# Shaping a nanobody against FliS

The target is the flagellar export chaperone FliS from Desulfuribacillus alkaliarsenatis.

Target sequence: MKPEEITLLLYQALTKNIEDSIQAIKRKDFGKANQKLQRSNEIVERLGVGINYEAGVIADQLHVLYNYMSDKLFQANVRKDIETCEEVLKITNRIADGWIQSMASHKSGSKLNQAIKKKSSYEEQLDFNMENDKAGYKKSI

Starting nanobody, numbered sequentially along the chain: QVQLVESGGALVQPGGSLRLSCAASGFTSRPPVVRWYRQAPGKEREWVAGMITLINLTSYEDSVKGRFTISRDDARNTVYLQMNSLKPEDTAVYYCNVYDGRDYWGQGTQVTVSS

Co-folded model of the target and the binder:
Amino acid sequence: MKPEEITLLLYQALTKNIEDSIQAIKRKDFGKANQKLQRSNEIVERLGVGINYEAGVIADQLHVLYNYMSDKLFQANVRKDIETCEEVLKITNRIADGWIQSMASHKSGSKLNQAIKKKSSYEEQLDFNMENDKAGYKKSI
Amino acid sequence: QVQLVESGGALVQPGGSLRLSCAASGFTSRPPVVRWYRQAPGKEREWVAGMITLINLTSYEDSVKGRFTISRDDARNTVYLQMNSLKPEDTAVYYCNVYDGRDYWGQGTQVTVSS
């Protein structure tokens, strides 16, 4: 699978897990909400590992933005707060829309898109199955 | 050392306009999350506006939507709050906030809207 396709799958999985967490909160299924928000944080961590730092200062800014998203997902999970989930969803969609447009035009796009693009050492993201919740894998990093 | 300095607060009549500035220094890169808060006498500090700078995503508290605009000048490392159609209830000390893994606050600038 191409690196840009893996990145798209991660954004799609992130969006889906946040959306599922919102629905779980609305129906007061807090066990499911916890599961989906923890998974969302794992996906954000994977996106952070994949940052291409050859993009320069933009890559550092993307790292900080992913950390912001992770902090907010943690807060949302502790508080079961739909508004905080929706904030992270808006950020995710804005980033993903820029990425999708870059893929559709077959251009390298902005410096932001260059920072998002996974390099050739994306085997760790390939090993990241969207449905795989191995806790030991997370700790080994 | 990180430092935030607000300016532009003044006394204005209802319906008037002001632009607040927040000069940021000591950051190694563009601040990723910038916000404005305000605190009226006897009230808690409340969020007014925010921006995720990397993706230019802005958001506003409901009572200021359409009247206030957050923006930034990357060359001057300065964040602005343009305030139009000012009302007496906008009277407060306005604070700049930056998040880059830690929260940083300015000293505040006083805005007074009165006849």

Every structure and binding effect here is computed, and none is measured.

## 1. P32F/L57Y

Would P32F/L57Y be a gain or a loss for binding? A large predicted loss. The binder's P32, in CDR1, rests against target V64, while its L57, in CDR2, lies against target K90, I91 and R94. With aromatic rings at both positions, no reliable pose emerges, perhaps because one or both are too bulky.

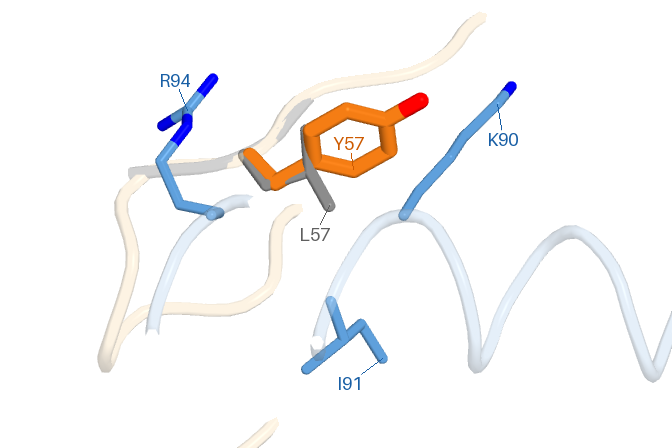
L57Y overlaid on the earlier pose near target K90, I91 and R94, with the old side chain gray, the new one orange and target residues blue. Dashes in these pictures mark polar contacts in a single prediction; some don't hold up in repeat predictions, and the text doesn't count them.

## 2. L54I/L57I

If L54I/L57I were built, would it beat the working design? Probably not; it is predicted to fall far short. The binder's L54 nestles among target I58, Q61, L62, L65 and L112, but the variant finds no convincing placement. Isoleucine is as greasy as leucine yet branches nearer the backbone, so shape may matter at one or both sites.

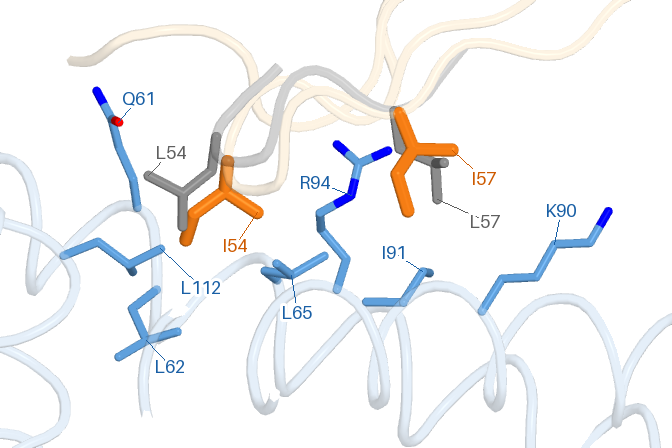
L54I/L57I overlaid on the earlier pose, with target L62, L65, I91 and R94.

## 3. P32S/L54T

Would P32S/L54T bind more weakly or more strongly? Much more weakly, the prediction says, and its pose is uncertain. Small, polar threonine probably fills L54's largely hydrophobic pocket poorly, although the simultaneous removal of proline beside target V64 prevents a clean attribution.

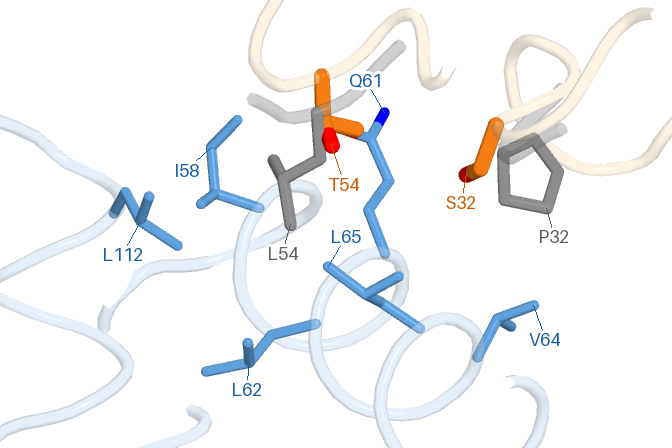
P32S/L54T overlaid on the earlier pose, with target I58, L62, V64 and L65.

## 4. N56G

Does N56G help or hurt? It hurts predicted binding badly, leaving no dependable pose. The binder's N56 makes a backbone hydrogen bond with target R94. Glycine keeps its backbone, so that contact alone does not explain the result; added flexibility may unsettle CDR2.

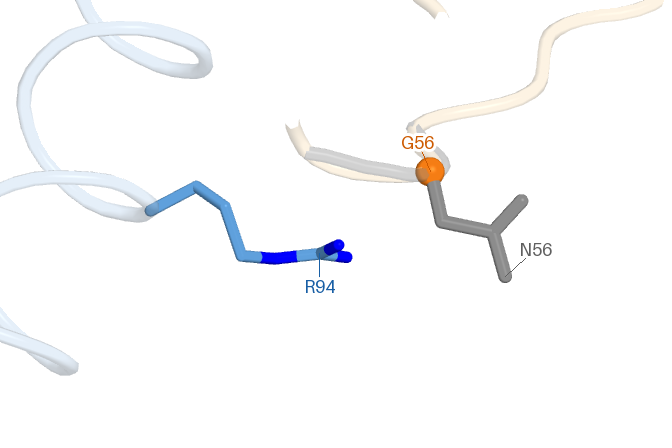
N56G overlaid on the earlier pose beside target R94.

## 5. S59E

Would S59E outdo the working design? Yes, by a wide predicted margin. Serine at this CDR2 position has no lasting target contact, whereas glutamate reaches target K90, lies against it and forms a salt bridge, a plausible source of the gain.

Elsewhere, the binder's R35 trades an unfavorable neighbor, target K72, for a salt bridge with target E87. Its P32 gains contact with target L65 and Y68, while its L57 leaves target I91. S59E joins the working design.

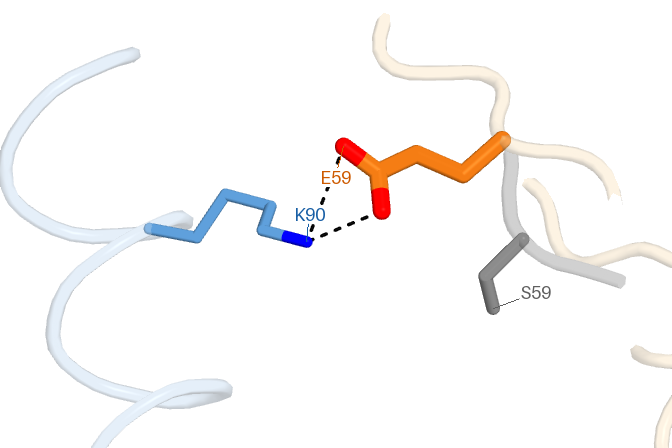
S59E beside target K90.

## 6. L57I/Y99M

Should we expect weaker or stronger binding from L57I/Y99M? Far weaker. The binder's L57 now touches target K90. Its Y99, in CDR3, lies against target Y68, D71 and K72 and hydrogen-bonds to D71 and Q75. Methionine offers neither ring nor hydroxyl, and the variant has no trustworthy pose, though either mutation could be responsible.

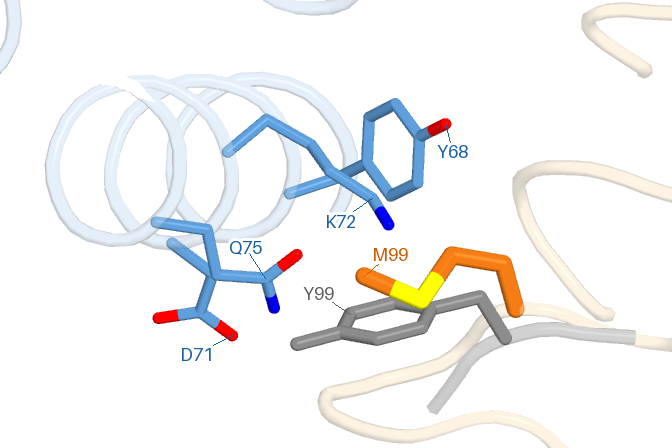
Y99M overlaid on the earlier pose, with target Y68, D71, K72 and Q75.

## 7. Y99I

Is Y99I alone a gain or a loss? A large predicted loss, again without a credible pose. Isoleucine cannot reproduce tyrosine's broad face against target Y68 or its hydrogen bonds to target D71 and Q75. Hydrophobicity alone seems insufficient here.

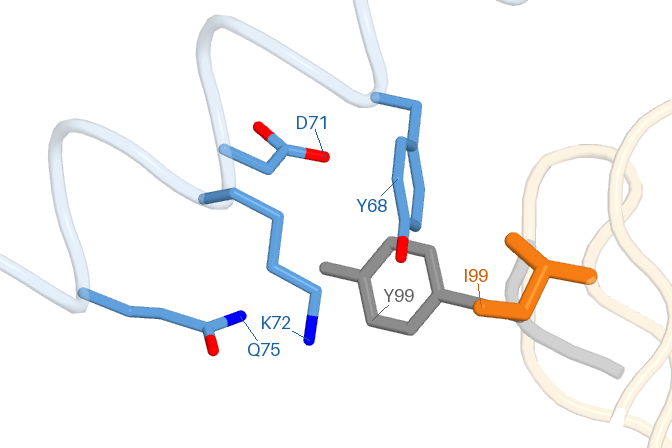
Y99I with target Y68, D71, K72 and Q75.

## 8. P32S/G101N

Would P32S/G101N beat the working design? Yes, according to the prediction. The pose shifts, and the binder's S32 touches target Q61, where proline had met V64, L65 and Y68. In CDR3, G101 only grazed target D71, while N101 supplies an amide and hydrogen-bonds to target N67.

The binder's R30 gains a backbone hydrogen bond to target Q61, and its Y99 picks up target V64 while losing K72 and Q75. Its R35 gives up target E87 and returns near K72. Both mutations carry forward and share the credit. Since serine is tolerated here, L54T becomes the likelier culprit in design 3.

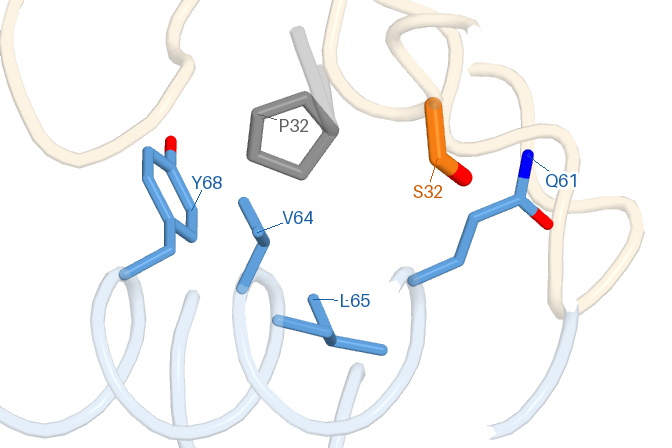
P32S with target Q61, V64, L65 and Y68.

## 9. D100W

Would D100W weaken or strengthen binding? It is predicted to weaken it. Tryptophan at this CDR3 position settles against target V64, which aspartate hardly reached, but the neighboring N101 loses its hydrogen bond to target N67. The added contact apparently does not repay that disturbance.

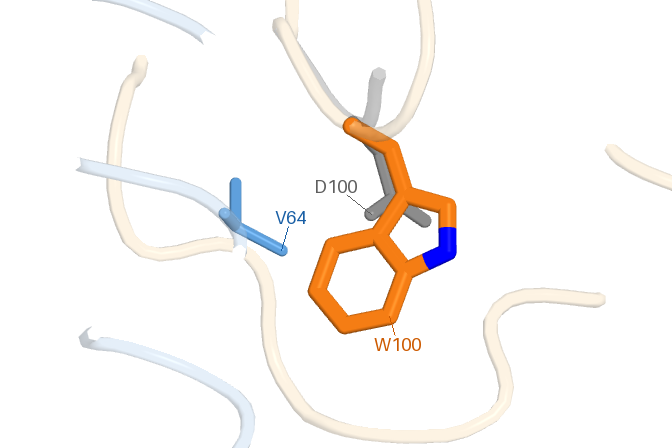
D100W beside target V64.

## 10. S32D/N101G

Does S32D/N101G bring a gain or a loss? A heavy predicted loss, with no clear pose. Aspartate puts a charge where the binder's S32 meets target Q61, and glycine removes the amide at the contact with target N67. Either change could do the damage.

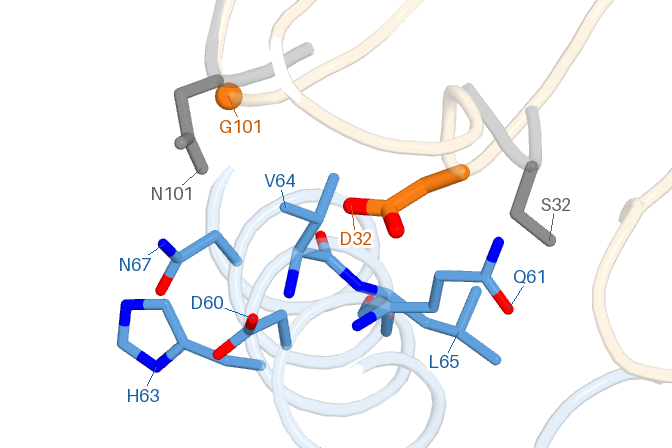
S32D/N101G overlaid on the earlier pose, with target D60, Q61, V64 and N67.

## 11. E59D/Y99W

Would E59D/Y99W surpass the working design? Probably not; predicted binding is about even. The binder's shorter D59 keeps the salt bridge to target K90 but no longer packs against it. Its W99 covers target V64, N67, Y68 and D71, without tyrosine's hydrogen bonds to D71 and the N67 backbone. Binder S32 and L57 also lose target Q61 and R94, respectively.

Keeping an acid and an aromatic ring seems sufficient, though opposing effects could cancel. The working design retains E59 and Y99.

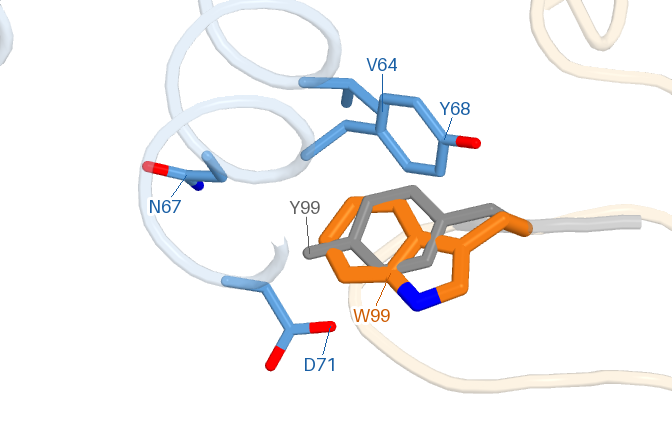
Y99W with target V64, N67, Y68 and D71.

## 12. R35I/L57Q

Would R35I/L57Q bind less tightly or more? Far less tightly, by prediction, with no settled pose. Isoleucine removes the binder's positive charge near target K72, but also R35's hydrogen bond to target Y68. Glutamine puts a polar group where L57 lies along target K90 and R94. Their separate costs are unknown.

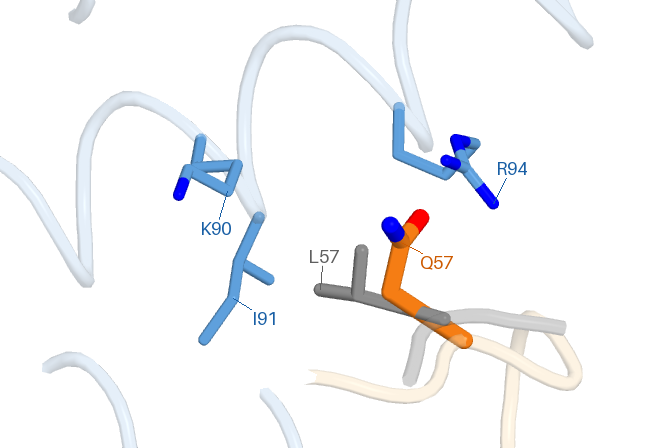
L57Q overlaid on the earlier pose, with target K90, I91 and R94.

## 13. I55T

Does I55T improve or impair binding? The prediction is severe impairment, and the pose becomes unreliable. In CDR2, the binder's I55 touches target L65, I91 and R94 and makes a backbone hydrogen bond with R94. Threonine keeps the branching but is smaller and polar, suggesting that this site needs hydrophobic bulk.

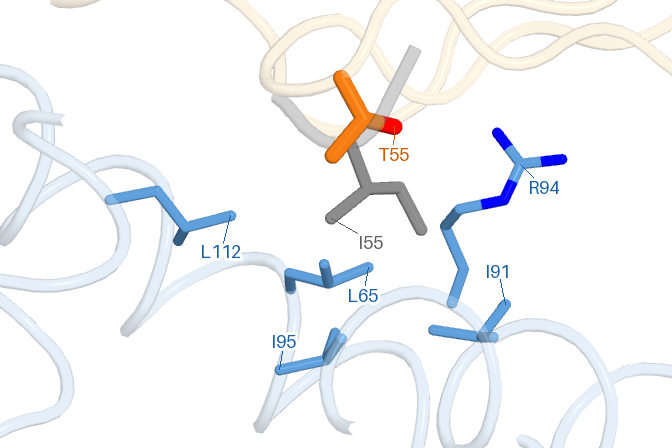
I55T overlaid on the earlier pose, with target L65, I91, R94 and I95.

## 14. R30K/V33I

Could R30K/V33I overtake the working design? Yes, it is predicted to bind better. In CDR1, K30 preserves arginine's charge and the backbone hydrogen bond to target Q61. I33, one carbon larger than valine, keeps target Y68 and also reaches L65. That extra packing plausibly helps, although neither mutation is tested alone. Both carry forward.

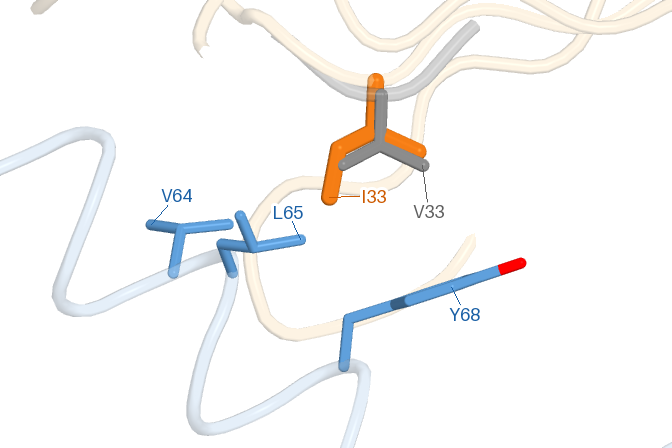
V33I with target V64, L65 and Y68.

## 15. Y99M

Would Y99M on its own bind more weakly or more strongly? Much more weakly, the model predicts. Tyrosine covers target V64, N67 and Y68 and hydrogen-bonds to D71 and the Y68 backbone; methionine merely brushes V64. The binder's I33 loses target L65, and its R35 moves away from target Y68 and K72, while its S29 picks up target V57. Given tryptophan's showing, the missing ring may matter more than the hydroxyl.

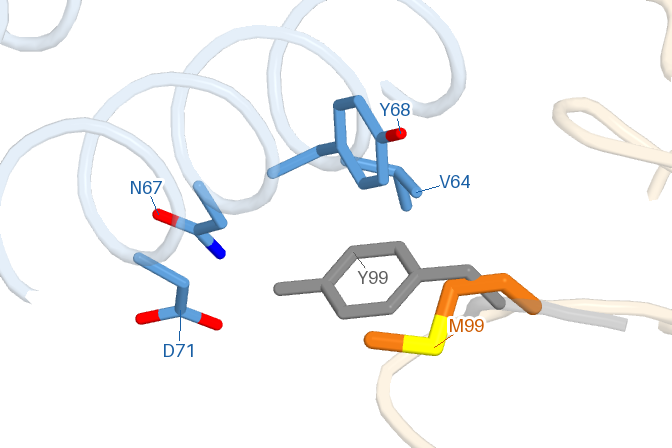
Y99M with target V64, N67, Y68 and D71.

## What FliS wants from a binder

The best design is number 14, carrying R30K/P32S/V33I/S59E/G101N. It has a confidently modelled interface and far better predicted binding than the start.

Final sequence: QVQLVESGGALVQPGGSLRLSCAASGFTSKPSIVRWYRQAPGKEREWVAGMITLINLTEYEDSVKGRFTISRDDARNTVYLQMNSLKPEDTAVYYCNVYDNRDYWGQGTQVTVSS

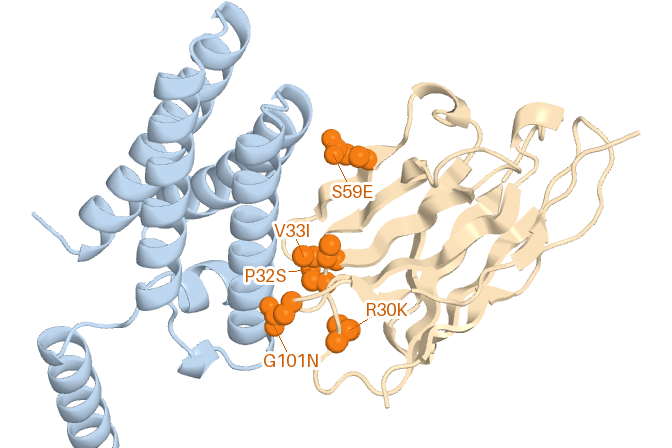
The final complex, with the target pale blue, the binder pale orange and side chains that differ from the start as orange spheres.

The predictions favor a hydrophobic CDR2 against the target's helices: binder L54 in the pocket around target L62 and L65, I52 and I55 against L65 and I91, and L57 along K90 and R94. They also favor keeping binder N56 and placing an acid at 59 to pair with target K90.

Around target Y68, they favor an aromatic at binder position 99 and, judging from paired mutations, I33 alongside K30, and S32 together with N101, which bonds to target N67.

They disfavor threonine at binder position 55, glycine at 56, aliphatic side chains at 99 and tryptophan at 100. Every replacement of L54 or L57 also fares poorly, though always alongside another mutation.